Tuning a minibinder against an ASCH domain

The surface this binder covers is a patch of β-strands, the loops beside them and the C-terminal tail of an ASCH domain-containing protein from Lactobacillaceae. It mixes exposed hydrophobic and aromatic side chains with several acidic ones. The binder has 80 residues and meets the patch mainly with its own strands.

Target sequence: MDIRLDDELFEKISAGTKTVEVFLNDDQMKHFGVGDTLAIHRASNEDDYILTSAWSIKKCRSIAEVYQKFSEKAVGLSSKELARLYPAEKVKRHGLLAIKIKLLKPNYE

Starting binder sequence: MKPIFEVEEVKVFAKRLPSPKGIVDVVIVVKKIGDKFIVKIEIYNGKNRKPMEFTADASEYTYEQLGEKGLEIAKKYLAQ

A model of the two together, with the target as the first chain:
């Protein structure tokens, strides 16, 4: 699965400080599971990407539940910032997935 | 009353390979579900990716054997 992040969030993943991605638990995420790849593209240059693997997936019923489990540093966003991405009606309808990501860092043979 | 369910077991392999069109990254995901493996191979070159998938019997292969098989499939694809 491919996602785009603005440069600030992209850099936080590259630096290893943002270790959690959050999505609506909607139909797009229906078949996404542990081991699946998140290819994270820099919004300003989509050729620049970071390969990650989902190694833990937590269902959360609200934004508040996300921050009960994970720090703002790990998510890379404040609760207010996350609320701007996911309107309350959609969060109530679908719930959220909090996904712990691991950098794959492919190496040569 | 029945127990239950199988725990999903997963190993992920990642390699960087040369190709005629430049350097690519290959991700191989081996998931065990019941008595089968599902093996996904993804090739990343910045803009495009080429997903490939196959299944294998868990009685005949290990995770590591399927990781190497996936890498060989990716290498053959890249050599075309």
């Amino acid at each position: 699965m491919d996602i785009r992040l603005d440069d600030e969030l992209f850099e936080k993943i590259s630096a290893g400080t943002k270790t959690v991605e959050v999505f609506l638990n909607d139909d797009q995420m229906k078949h996404f599971g542990v081991g699946d790849t998140l290819a994270i593209h820099r919004a300003s240059n989509e050729d620049d990407y970071i390969l990650t693997s989902a190694w833990s997936i937590k269902k959360c019923r609200s934004i508040a539940e996300v921050y009960q489990k994970f720090s703002e540093k790990a998510v890379g966003l404040s609760s207010k910032e996350l609320a701007r991405l996911y309107p309350a009606e959609k969060v109530k309808r679908h719930g959220l997935l909090a996904i712990k990501i691991k950098l794959l860092k492919p190496n040569y043979e | 009353m029945k127990p239950i369910f199988e725990v999903e077991e997963v190993k992920v392999f990642a390699k960087r390979l040369p190709s005629p069109k430049g350097i690519v990254d290959v991700v191989i995901v081996v998931k065990k579900i019941g008595d089968k493996f599902i093996v996904k191979i993804e090739i990343y070159n910045g803009k495009n990716r080429k997903p490939m998938e196959f299944t294998a019997d868990a009685s005949e292969y290990t995770y590591e054997q399927l990781g190497e098989k996936g890498l060989e499939i990716a290498k053959k694809y890249l050599a075309q």

Every structure and binding effect described here is inferred by computation, and none has been observed in an experiment.

At the start, the binder's second strand runs along the target's tail, from Leu104 to Glu109. Its third and fourth strands lie over target Tyr49 and Leu51, and salt bridges reach target Asp2, Asp36 and Glu109. Each variant below makes one or more swaps in the working design, meaning the best binder so far, and is compared with it.

1. What does Gly67→Ala do in the binder's helix? Prediction: The effect is positive, and Ala67 enters the working design. Neither residue has a lasting contact with the target. Alanine favors a helix more than glycine does, so a steadier fold is a plausible cause. Elsewhere, binder Tyr44 leaves target Thr37 and forms hydrogen bonds to target Asp2 and His41, while binder Arg49 gains one to the backbone of target Met1.

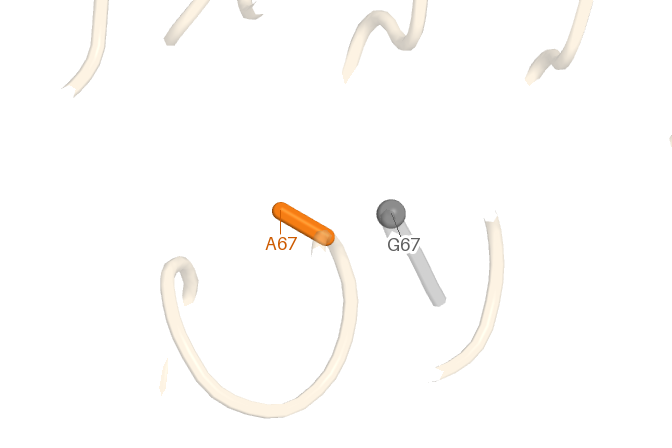
Gly67→Ala, with no target residue near enough to draw; close-ups show the old side chain in gray, the new one in orange and target residues in blue. These views use one predicted model apiece and draw its polar contacts as dashes; the text follows the consensus of the predictions, so the two can differ.

2. How does Ile4→Val fare in the first strand? Prediction: It is expected to reduce affinity, so Ile4 stays. Isoleucine rests against target Leu104, whereas valine, one carbon shorter, only grazes that residue and target Lys102. The extra reach probably matters for hydrophobic packing. The hydrogen bonds that arrived with Ala67 also disappear.

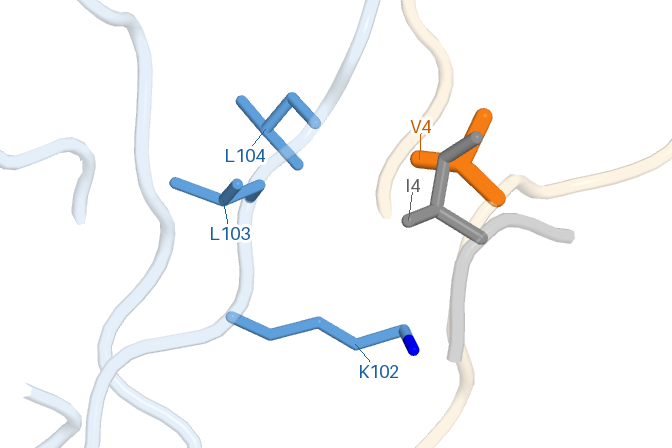
Ile4→Val beside target Lys102, Leu103 and Leu104.

3. What follows from Tyr44→Ser in the fourth strand? Prediction: The effect is negative, and the swap is dropped. The tyrosine lies against target Ala39, Tyr49 and Leu51 and hydrogen-bonds to target Asp2 and His41. Serine retains a hydroxyl but manages only a faint touch on target Tyr49. It seems too small to cover this broad, partly hydrophobic patch.

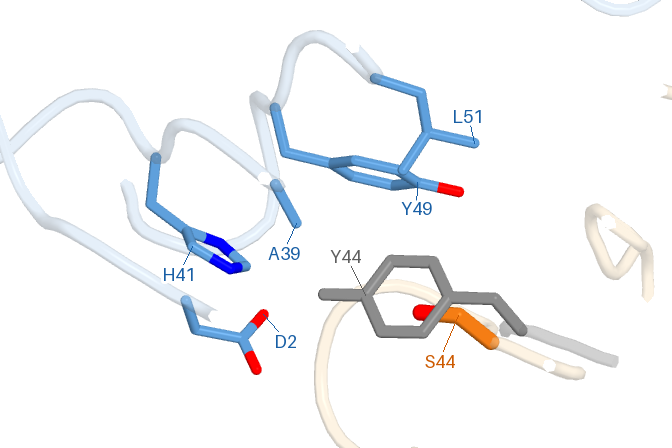
Tyr44→Ser with target Asp2, Ala39, His41, Tyr49 and Leu51.

4. Does Val27→Thr change anything in the third strand? Prediction: Affinity is expected to stay about the same, and the working design keeps valine. Val27 contacts target Leu104, and threonine contacts target Leu51 instead. The two side chains have similar branched shapes, which may be why one can stand in for the other.

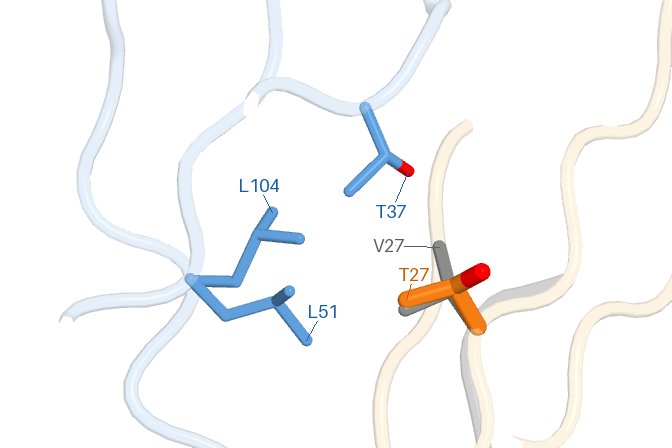
Val27→Thr among target Thr37, Leu51 and Leu104.

5. What about Glu42→Ser in the fourth strand? Prediction: This swap should reduce affinity, and it is not kept. Glutamate only brushes target Thr37, and serine has no persistent contact, so little is lost directly. The cost may be indirect, since binder Arg16 leaves target Pro106, binder Val29 leaves target Gly35 and binder Tyr44 loses its bond to target Asp2, although other contacts form.

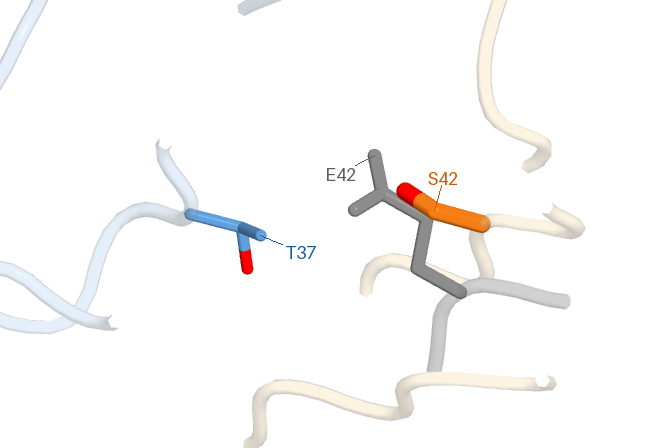
Glu42→Ser near target Thr37.

6. How do Phe5→Leu/Asp25→Glu/Glu42→His work together? Prediction: Their combined effect is negative, and none is carried forward. In the first strand, Leu5 keeps the phenylalanine's contacts with target Trp55 and Lys102 but misses target Ser53. Glu25 reproduces the aspartate's hydrogen bond to target Tyr49 and its packing against target Leu51 and Pro106. His42 skims target Thr37 as glutamate did. The smaller side chain at position 5 may contribute, but the swaps cannot be judged separately.

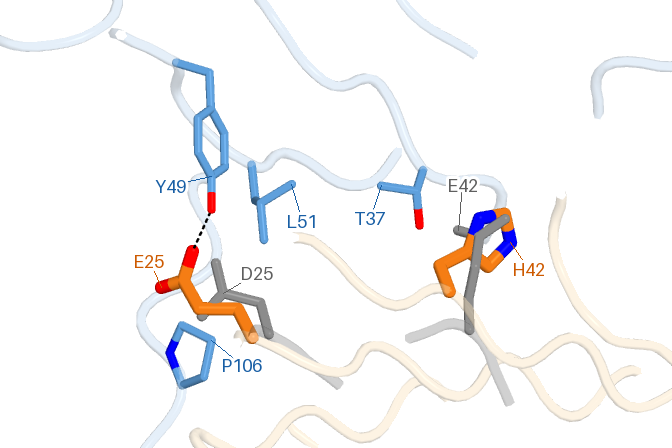
The Asp25→Glu and Glu42→His swaps with target Thr37, Tyr49, Leu51 and Pro106.

7. What happens with Lys15→Ile in the second strand? Prediction: It is expected to enhance affinity greatly, and Ile15 joins the working design. The lysine's hydrogen bond to target Asn107 gives way to packing against target Glu109. Isoleucine is β-branched and well suited to strands, so it may steady the segment that pairs with the target's tail. Contacts also shift farther off: binder Val7 and Glu8 settle against target Val34, and binder Val10 against target Gly35, while binder Arg16, Val27 and Val29 each lose some packing.

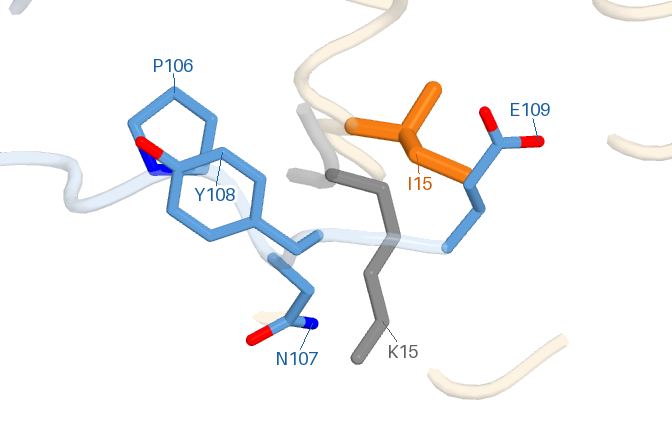
Lys15→Ile alongside target Pro106, Asn107, Tyr108 and Glu109.

8. Where does Glu42→Leu take the design? Prediction: The effect is strongly negative, so Glu42 remains. Leucine sits more firmly against target Thr37 than the glutamate, which only skirts that residue and target Met1. However, binder Lys47 loses its contacts with target Glu46 and Asp47, and binder Asp25 stops packing against target Tyr49. Since serine also fares worse here, the glutamate's charge may matter in a way its direct contacts do not reveal.

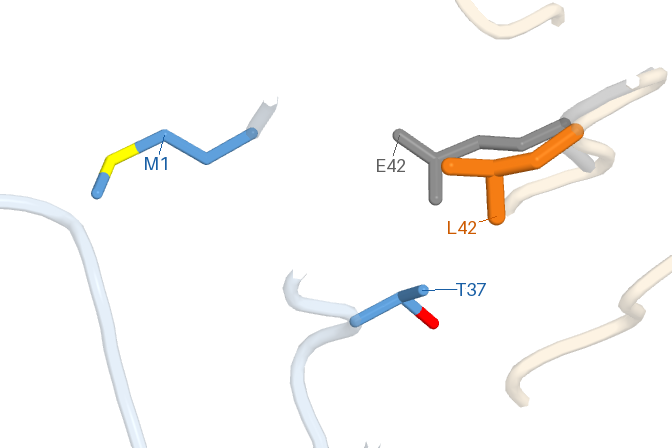
Glu42→Leu near target Met1 and Thr37.

9. What comes of Val10→Thr/Ile15→Gly/Asp25→Phe? Prediction: A large drop in affinity is expected, and the set is discarded. Thr10 has only a loose hold on target Gly35. Gly15 replaces packing against target Glu109 with a backbone hydrogen bond to target Tyr108, and binder Arg16 switches its backbone pairing from target Asn107 to Tyr108. Phe25 covers the same target residues as aspartate but cannot make its hydrogen bond to target Tyr49. A slipped strand pairing and the missing bond are both possible causes.

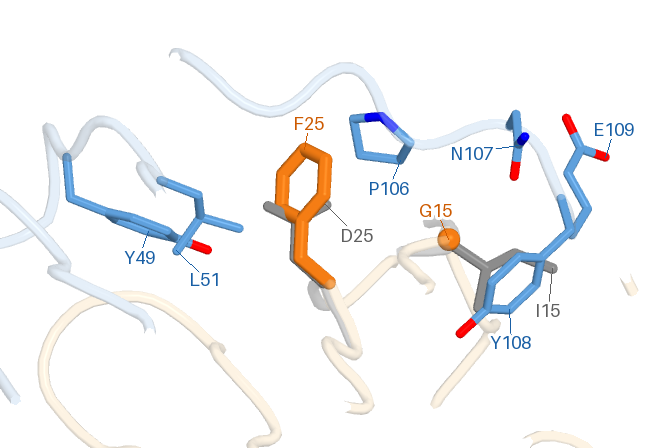
The Asp25→Phe and Ile15→Gly swaps with target Tyr49, Leu51 and Pro106 through Glu109.

10. And Val10→Ser on its own, in the second strand? Prediction: The effect is roughly neutral, and valine is retained. Its packing against target Gly35 becomes a light touch on target Val34 and Gly35. That contact apparently contributes little, since a small polar residue does about as well.

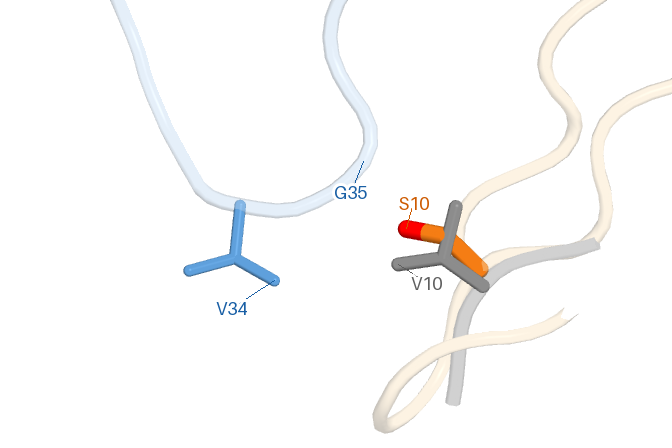
Val10→Ser next to target Val34 and Gly35.

11. How does the loop between the first two strands respond to Glu8→Trp? Prediction: The swap is expected to reduce affinity sharply and is left out. Glutamate leans on target Val34, but the much larger tryptophan finds no stable partner. Nearby, binder Val7 loses target Trp55 and binder Val10 loses target Gly35. The bulky ring may unsettle the loop while burying nothing against the target.

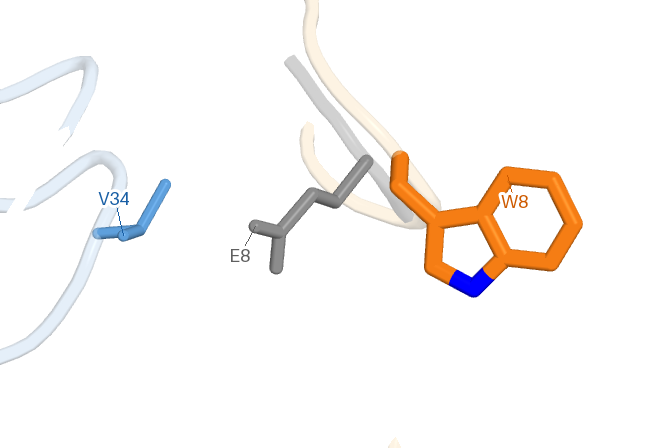
Glu8→Trp beside target Val34.

12. What does Met52→Phe do in the fifth strand? Prediction: No real change in affinity is expected, so Met52 stays. Neither side chain engages the target consistently, and exchanging one large hydrophobic residue for another seems tolerable here. Binder Arg49 loses some packing against target Asp2 without evident cost.

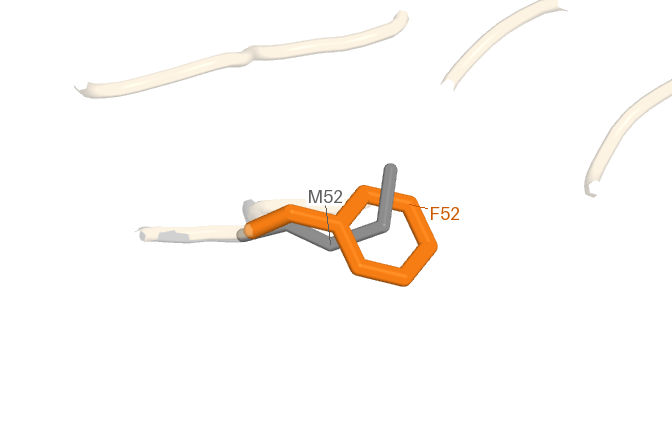
Met52→Phe, with no target residue close enough to draw.

13. How does Glu9→Asn/Lys76→Glu/Tyr77→Trp turn out? Prediction: The effect is positive, and all three swaps pass into the working design. Position 9 is in a loop and the other two are in the helix, and none holds a contact with the target before or after. Binder Leu17 and Arg49 even lose packing against target Glu109 and Asp2, respectively. The contacts do not explain the gain, and no single swap can be credited.

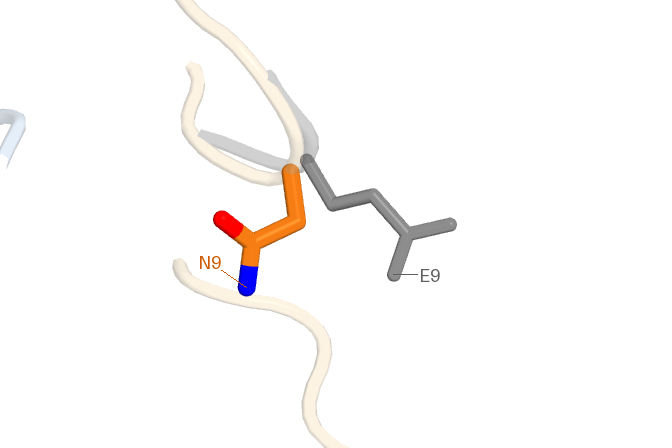
The Glu9→Asn swap, with no target residue within drawing range.

14. What is the result of Leu17→Ile in the second strand? Prediction: The effect is essentially neutral, and leucine stays. Isoleucine nestles against target Glu109, which leucine only grazes. Closer packing on the target's last residue appears to add little from this position.

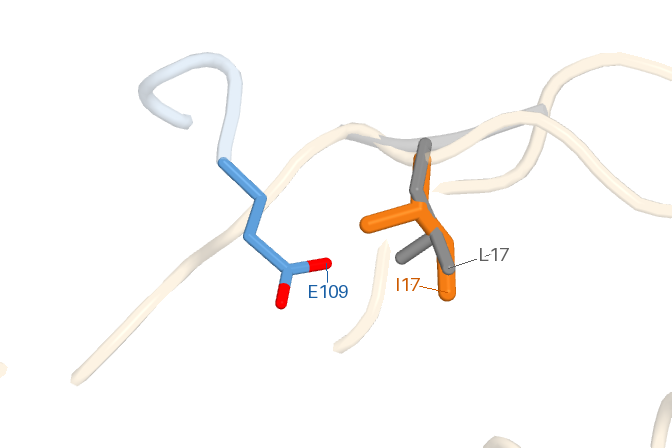
Leu17→Ile next to target Glu109.

15. What do Phe5→Lys/Lys31→Arg/Lys47→Asp do as a set? Prediction: They are expected to reduce affinity substantially, and none is adopted. Lys5 still reaches target Ser53 and Trp55 but loses target Lys102, whose positive charge it now shares. Arg31 preserves both the salt bridge to target Asp36 and the hydrogen bond to the backbone of target Val34. At binder position 47, lysine's contacts with target Glu46 and Asp47 are replaced by an aspartate close to the like-charged target Asp47. Charge repulsion and the lost aromatic ring are likely causes, though neither is isolated.

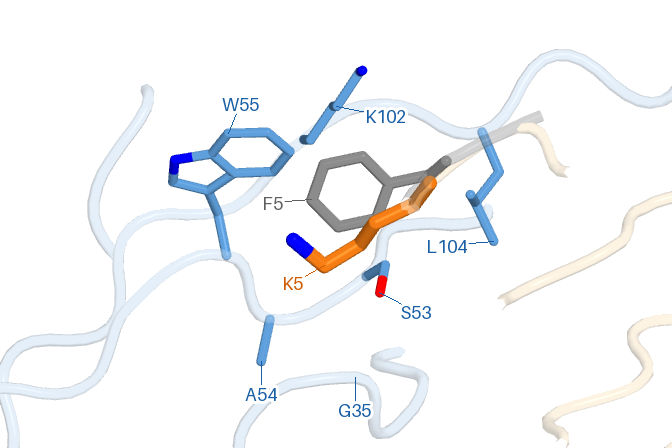
The Phe5→Lys swap with target Ser53, Trp55, Lys102 and Leu104.

16. How does Val10→Gln/Asp25→Ile/Gly46→Lys compare? Prediction: The effect is markedly negative, leaving the working design as it is. Gln10 trades packing against target Gly35 for a hydrogen bond to the backbone of target Val34. Ile25 keeps target Leu51 and Pro106 but loses target Tyr49, and Lys46, like the loop glycine it replaces, makes only glancing contacts. Binder Lys31 and Lys40 both lose their salt bridges to target Asp36, and Lys31 also loses its bond to target Val34. These polar losses may account for the drop.

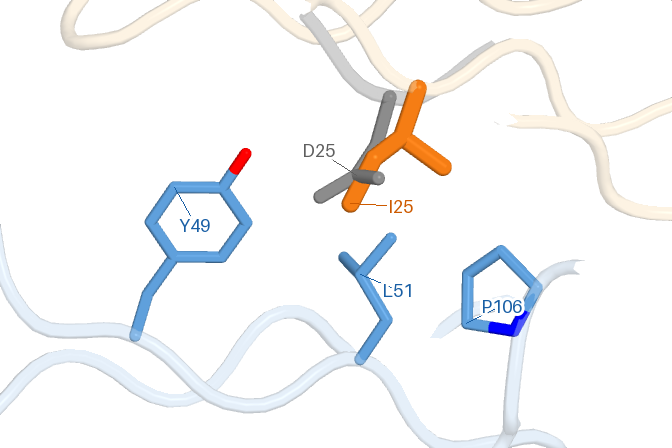
The Asp25→Ile swap with target Tyr49, Leu51 and Pro106.

17. What happens with Asp25→His/Tyr44→Asn/Lys47→Ala? Prediction: Affinity is expected to fall steeply, and the swaps are not kept. His25 still hydrogen-bonds to target Tyr49 but no longer packs against it. Asn44 holds target Tyr49 and Leu51 and adds a backbone hydrogen bond to the former, yet gives up target Thr37 and Ala39. Ala47 preserves lysine's contacts but removes a positive charge beside target Glu46 and Asp47. Reduced coverage at position 44 would fit the serine result, though any of these swaps could contribute.

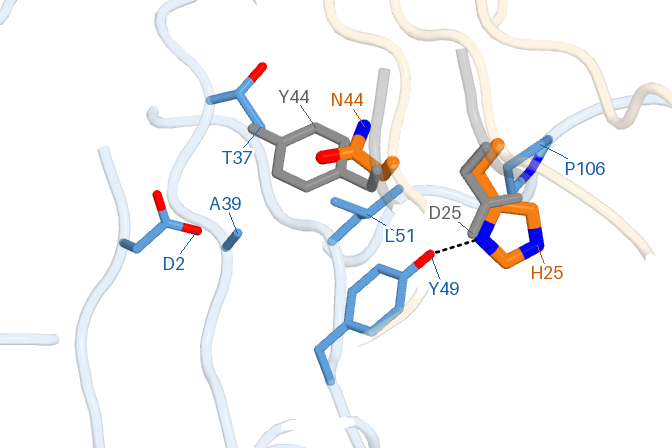
The Tyr44→Asn and Asp25→His swaps with target Asp2, Thr37, Ala39, Tyr49, Leu51 and Pro106.

The best design overall is variant 13, which carries Glu9→Asn/Lys15→Ile/Gly67→Ala/Lys76→Glu/Tyr77→Trp. Its interface is modelled with confidence, and it is predicted to bind far better than the starting binder.

Final binder sequence: MKPIFEVENVKVFAIRLPSPKGIVDVVIVVKKIGDKFIVKIEIYNGKNRKPMEFTADASEYTYEQLAEKGLEIAKEWLAQ

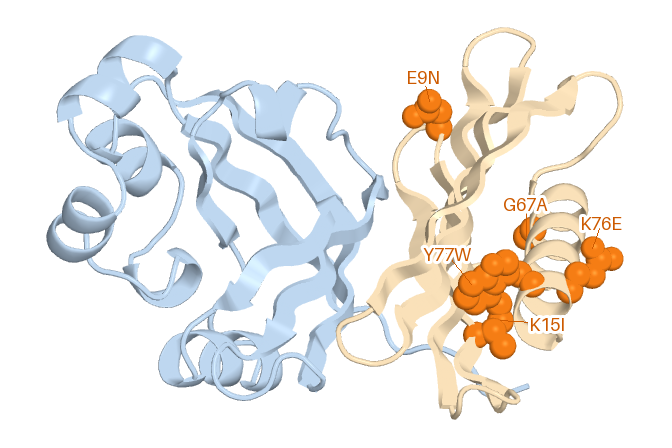
The whole final complex, with the target in pale blue, the binder in pale orange and the side chains that differ from the start as orange spheres.

So what does this target want from a binder? The predictions favor a strand paired with its tail, with binder Ala14 and Arg16 making backbone hydrogen bonds and isoleucine between them at position 15. They also favor side chains large enough to cover its hydrophobic patches: binder Ile4 on target Leu104, and binder Tyr44 across target Thr37, Ala39, Tyr49 and Leu51. Binder Phe5 on target Trp55 and Asp25 bonded to target Tyr49 look worth keeping too, although both were changed only alongside other swaps.

The favored design meets the target's acids with positive charges: binder Lys31 and Lys40 at target Asp36, binder Arg49 at target Asp2, and binder Lys75 at target Glu109. It also keeps glutamate at binder positions 8 and 42 and, away from the interface, alanine at 67. Binder positions 10, 17, 27 and 52 tolerate the single swaps tried there.

The predictions argue against shrinking binder Ile4 or Tyr44, putting tryptophan at position 8, or replacing Glu42 with serine or leucine. More tentatively, they disfavor glycine in the pairing strand and an acidic side chain facing target Asp47.